Client: My target is a DNA polymerase beta domain protein region from the Terrabacteria group, and the site is a largely helical patch on its surface. The binder is a nanobody.

Target: MTTTLNRNFNVPLKKIAEFCHKWEIIEFAVFGSILRDDFSSDSDIDCLVKFSENSYWSLFDRVKMKEELALILNRKVDLVNRKSIENSENWLRKQEILKTNKVIYVKE

Starting nanobody: QLQLVESGGGLVQAGGSMRLSCAASRNIDDYLVGWHRQAPGKQRELVAKILGDETNSADSVKGRFTISRDNTKNTVYLQMNSLKVEDTAVYYCAAVSEENMNLYWGQGTQVTVSS

This is the structural model for those sequences.
Amino acid sequence: MTTTLNRNFNVPLKKIAEFCHKWEIIEFAVFGSILRDDFSSDSDIDCLVKFSENSYWSLFDRVKMKEELALILNRKVDLVNRKSIENSENWLRKQEILKTNKVIYVKE
Amino acid sequence: QLQLVESGGGLVQAGGSMRLSCAASRNIDDYLVGWHRQAPGKQRELVAKILGDETNSADSVKGRFTISRDNTKNTVYLQMNSLKVEDTAVYYCAAVSEENMNLYWGQGTQVTVSS
């Protein structure tokens, strides 16, 4: 099953849900150009994820997540931890991302 | 660009010791650095990692392998003691920074443990 986020891009919802289950992600959202008209075939997909409180992933694991997600979405991805954004001192980026993201998966 | 070069591998008798070195082309103080190994026909596995002063080792090598670093030389070490035949593998150094999530690998060094 897919859903259209942008005229030029459909999201494979079942594969996203399986990915989130595997990596203990409880909320998966997109942000950035995929939500705007300037999204192109060359654009990366910016993903914002919230992990379960009990998950323990190293940076080596985060690279694996990024690589798997890129295969699922057939694009380069940027995988951003929501907790890192919420704790960020970059106020402008924090406000932009937290106000404009679109959630496409939530754990029941 | 970060380049990683492993050295120190070779042939060793079971029960022996060996130290591997991973020399980085620039400062890696803020990197998560890890030693991985890959035996023939098996998947590459994390053996030990270091970030700042925090170290962690896989259960299979805990108590036998110690990871450490010398930031003045941009080098990370793996001290391997009480070596077993099953430790035979190609050992790889890997590094990743939190800021850009780029994963860098060395070319590997062979460790062969004979009985």

Consultant: All the structures and outcomes we discuss are computed predictions, not laboratory measurements. Numbering runs sequentially along each chain, without an antibody scheme. Initially, the nanobody gathers around target L59, F60, R62 and V63, using L32 in CDR1, framework H36 and L46, and CDR3 residues A94, V96, E98, M101 and L103. Each step is compared with the parent sequence, the best design so far.

Client: What does M101Y do in CDR3?

Consultant: It ranks far worse. Binder M101 rests against target L59, R62 and V63, and with tyrosine there is no reliable binding pose. A rigid ring may not fit where the flexible methionine does.

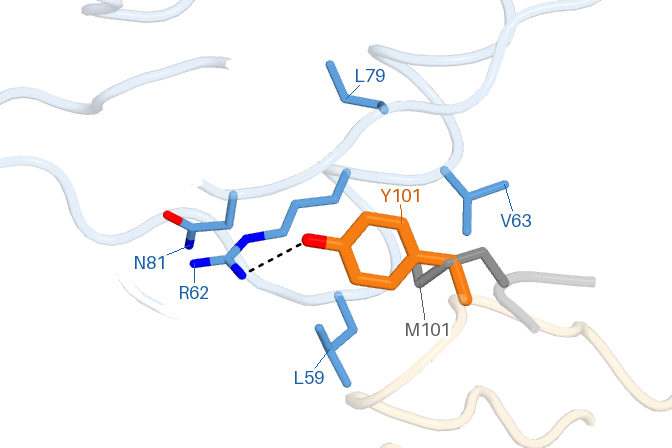
M101Y is shown with the old side chain gray, the new one orange, and target residues including L59, R62 and V63 blue. The close-ups each come from a single predicted structure, whose polar contacts are dashed; only those that persist from model to model count as bonds in the text.

Client: And V33L, V96P, S97N and L103Q together?

Consultant: They are expected to reduce affinity sharply. Binder V96 and L103 together cover target L59, F60 and V63, whereas the variant cannot be placed confidently. Proline could distort CDR3 and glutamine adds polarity, but their effects are not separated.

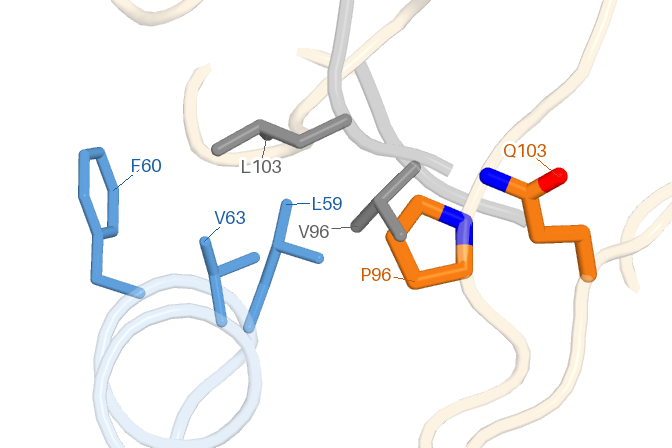
V96P and L103Q appear beside target L59, F60 and V63.

Client: What about L103F alone?

Consultant: That ranks much worse. The leucine lies against target F60 and V63, and phenylalanine leaves no convincing complex. Both are hydrophobic, so size or shape probably matters here.

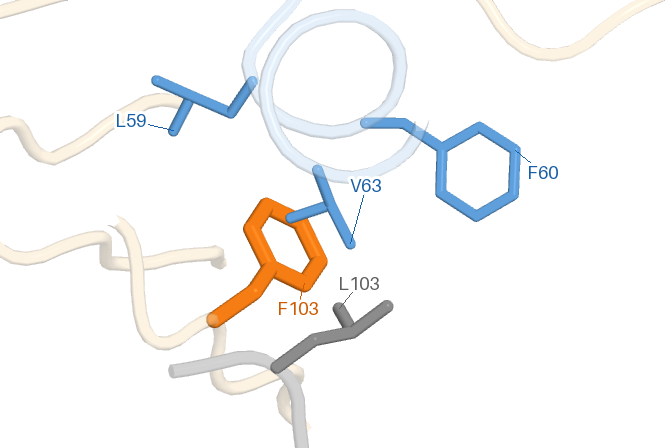
L103F is drawn with target L59, F60 and V63.

Client: How do V33A, A94D, E98G and L103M fare?

Consultant: Far worse than the parent sequence. Binder A94 touches target F60 and binder E98 touches L59, but the variant's placement is uncertain. Burying aspartate beside an aromatic ring could be costly, though any of the four mutations may contribute.

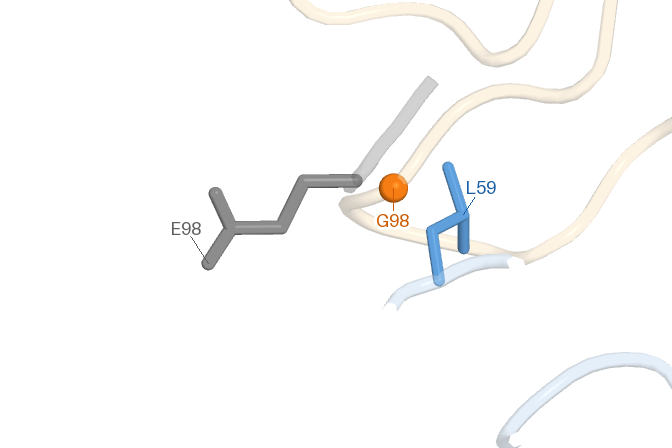
E98G is shown near target L59.

Client: What happens with G34Y in CDR1?

Consultant: Predicted affinity falls steeply. The glycine only grazes target F60, and no dependable pose emerges with tyrosine. Having no side chain here may be what leaves room for the target's ring.

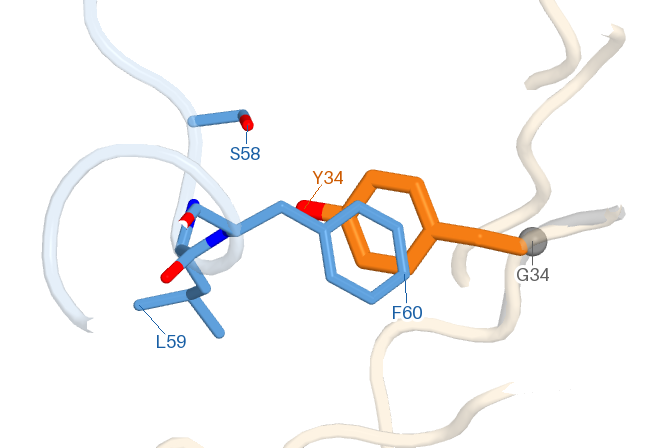
G34Y is overlaid on the earlier pose, with target S58, L59 and F60.

Client: Suppose the step is L32K, A94V, V96I and E98L?

Consultant: The design ranks far worse. All four original residues touch target L59 or F60, and the variant has no trustworthy pose. Crowding or altered charge could explain it, without implicating one mutation.

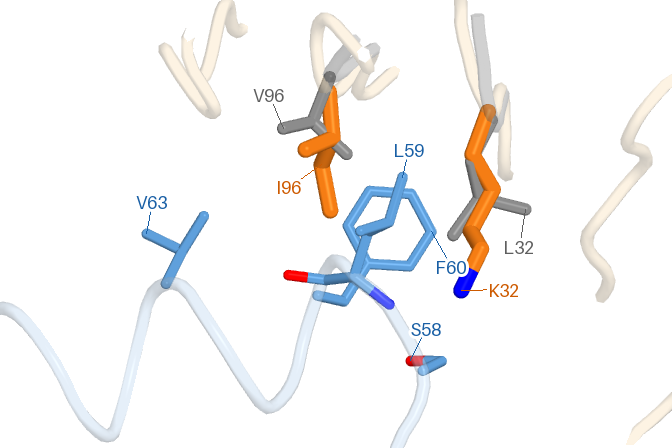
L32K and V96I are laid onto the earlier pose beside target S58, L59, F60 and V63.

Client: And L32E in CDR1?

Consultant: It ranks better and joins the parent sequence. Like leucine, glutamate sits against target L59 and F60, but it also hydrogen bonds to their backbone. A carboxylate can accept bonds from exposed amide groups at the start of a helix, which plausibly outweighs the lost contact between binder L46 and target F60.

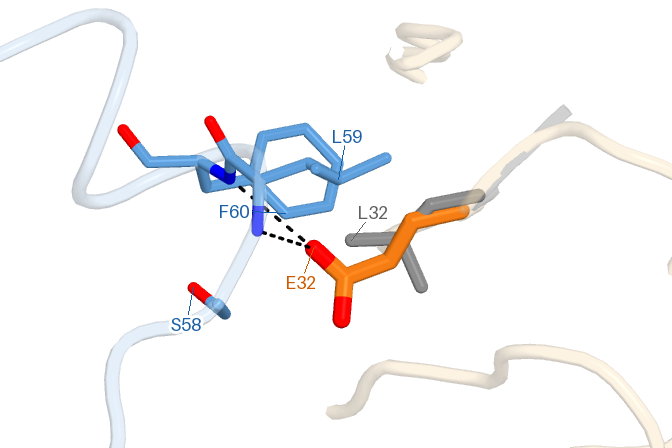
L32E appears with target S58, L59 and F60.

Client: What does G34M do on that background?

Consultant: It is expected to reduce affinity. Where glycine skims target F60, methionine meets S58 and L59, and the nanobody adopts a different pose. As with tyrosine, the original arrangement seems to lack space for a large side chain.

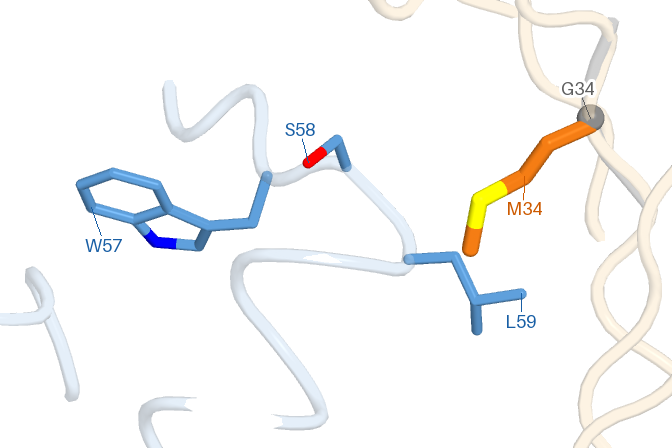
G34M is shown with target W57, S58 and L59, the old binder laid onto the new pose.

Client: How about M101L?

Consultant: This mutation is expected to enhance affinity, and it is carried forward. Leucine keeps the contact with target R62, gives up L59 and V63, and reaches K66. The backbones of binder L101 and N100 both gain hydrogen bonds to K66. A compact aliphatic side chain may let the loop settle in a way that methionine and tyrosine do not.

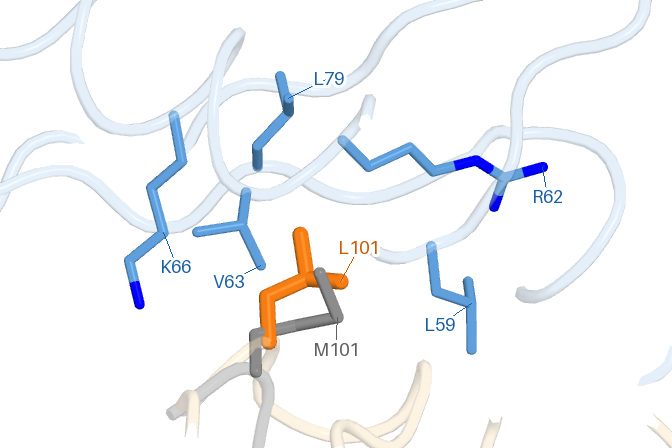
M101L is drawn among target L59, R62, V63 and K66.

Client: What comes of E32A, G34F, A94M and V96W?

Consultant: They rank far worse. No pose is predicted with confidence. Alanine cannot make binder E32's hydrogen bonds, and three larger side chains probably crowd target F60, so several causes are possible.

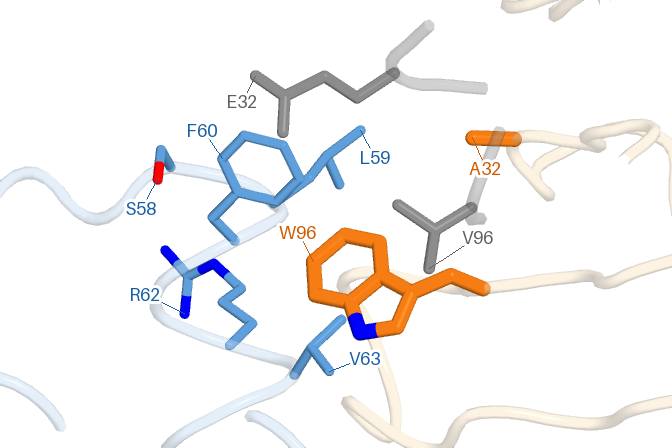
V96W and E32A appear with target S58, L59, F60, R62 and V63.

Client: And D53T in CDR2?

Consultant: The ranking is essentially unchanged, so the parent sequence keeps D53. Neither residue makes a lasting contact with the target, which probably explains the indifference.

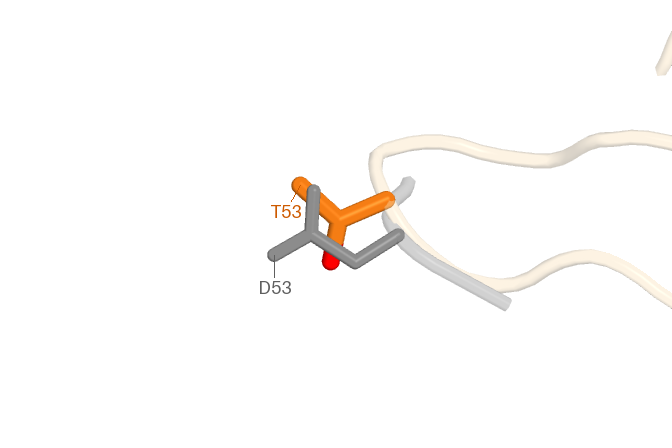
D53T is shown with no target residue close enough to draw.

Client: What about E98L by itself?

Consultant: Expect a large reduction in affinity. In the current parent sequence, E98 touches target L59 and R62, forms a salt bridge with R62 and hydrogen bonds to S84. Leucine retains only L59. Binder L101 gains a contact with L59, but N100 loses its bond to target K66 and L103 loses V63. The glutamate's polar contacts seem to help position the whole loop.

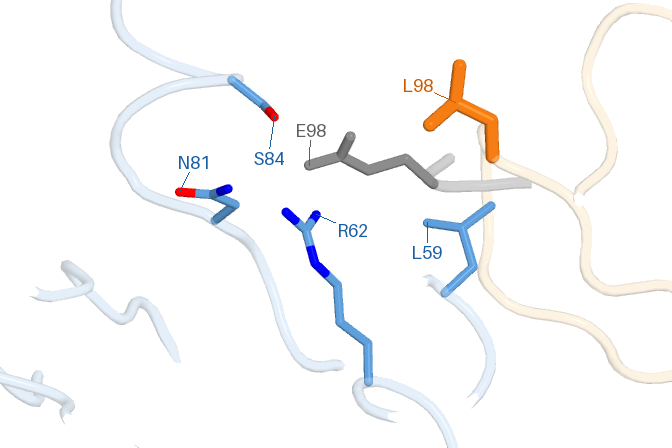
E98L is drawn with target L59, R62, N81 and S84.

Client: How does a step with E32I, V33W, L101E and L103V turn out?

Consultant: It ranks much worse. The model finds no reliable complex. Isoleucine cannot reproduce E32's bonds to the target backbone, and both leucines facing target F60, R62, V63 and K66 are replaced. The cost of each change is unknown.

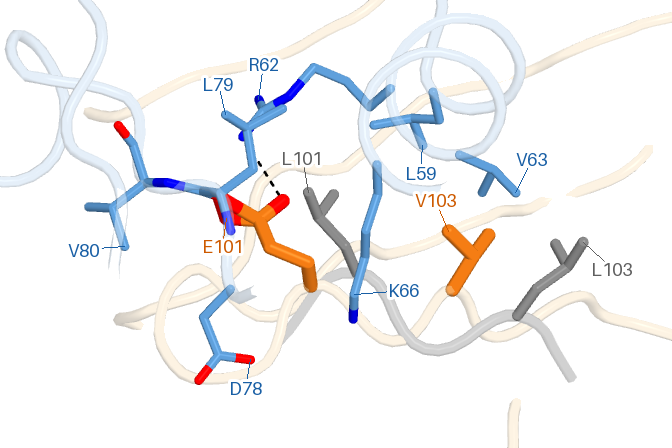
L101E and L103V appear near target R62, V63 and K66.

Client: What does N100D do?

Consultant: It ranks about level and is not adopted. Both residues bond to target K66 through their backbone, an interaction that need not depend on the side chain.

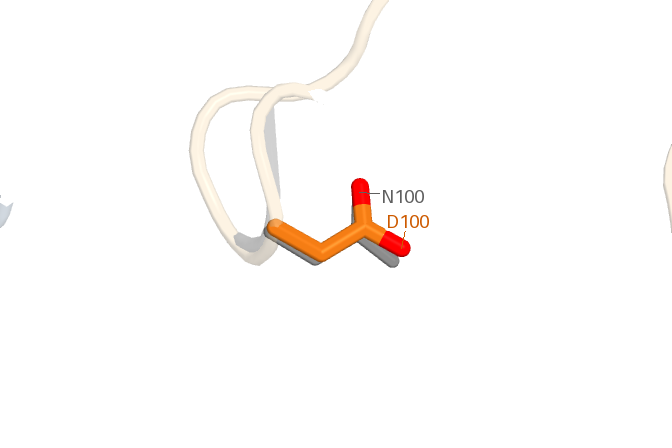
N100D is shown without any target residue drawn.

Client: And E32I, G34Y, A95V and E98R?

Consultant: Together they are predicted to reduce affinity greatly. The variant has no credible pose. It removes both hydrogen-bonding glutamates, adds bulk near target F60 and puts a positive charge by target R62, any of which might be responsible.

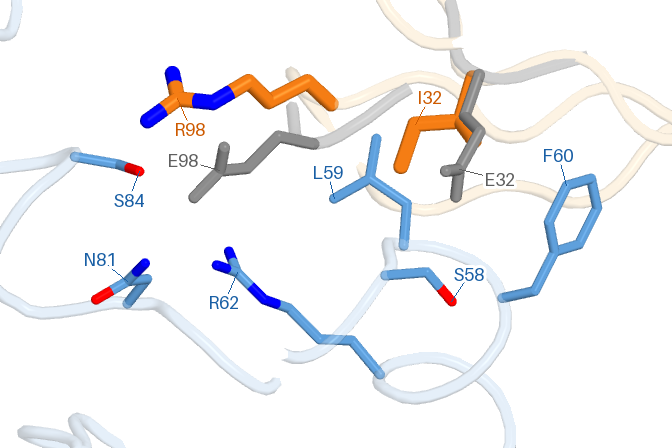
E98R and E32I are overlaid on the earlier pose with target L59, F60, R62 and S84.

Client: What about S97H, E99S, N100D and N102I in CDR3?

Consultant: That combination ranks better, and all four are kept. The contacts do not explain why. Before and after, binder position 97 brushes target L59, 99 has no stable contact, 100 bonds through its backbone to K66, and 102 hardly reaches K66. N100D alone is neutral, so the gain presumably involves the other mutations.

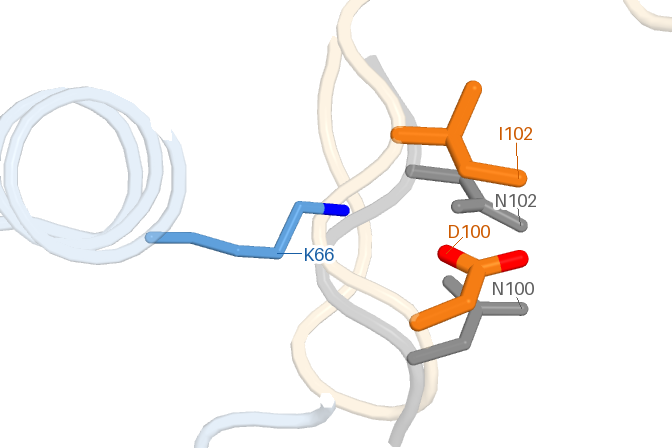
N100D and N102I are drawn beside target K66.

Client: Which design is best overall?

Consultant: The one carrying L32E, S97H, E99S, N100D, M101L and N102I. It ranks far better than the starting nanobody, and its interface is predicted with confidence.

Final nanobody: QLQLVESGGGLVQAGGSMRLSCAASRNIDDYEVGWHRQAPGKQRELVAKILGDETNSADSVKGRFTISRDNTKNTVYLQMNSLKVEDTAVYYCAAVHESDLILYWGQGTQVTVSS

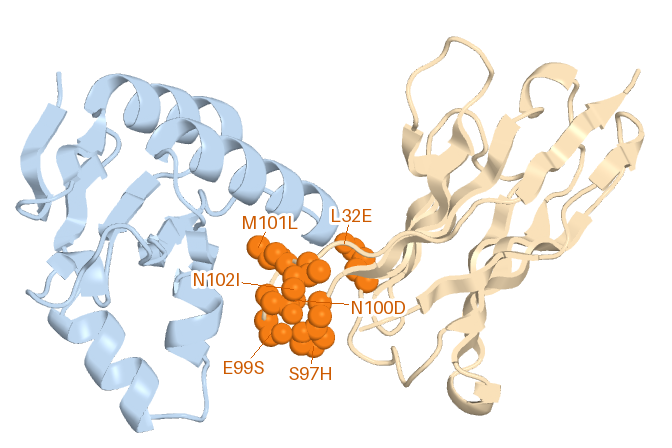
The final complex has the target in pale blue and the binder in pale orange, with side chains that differ from the start as orange spheres.

Client: So what does this target want from a binder?

Consultant: The predictions favor a close hydrophobic fit around target L59, F60 and V63, supplied by small or medium aliphatic side chains at binder A94, V96 and L103. Binder K49 also rests against target S58 and F60.

Around that core, they favor polar anchors. Glutamate at binder position 32 bonds to the backbone of L59 and F60, and glutamate at 98 engages R62 and S84. Leucine at 101 lies against R62 and K66, while the loop backbone at 100 and 101 bonds to K66.

The single mutations argue against a large side chain at 34, tyrosine at 101, phenylalanine at 103 and leucine in place of E98. Every step that changes several core-facing residues at once also ranks far worse, so the predictions favor preserving the core's fit and adding hydrogen bonds at its edges.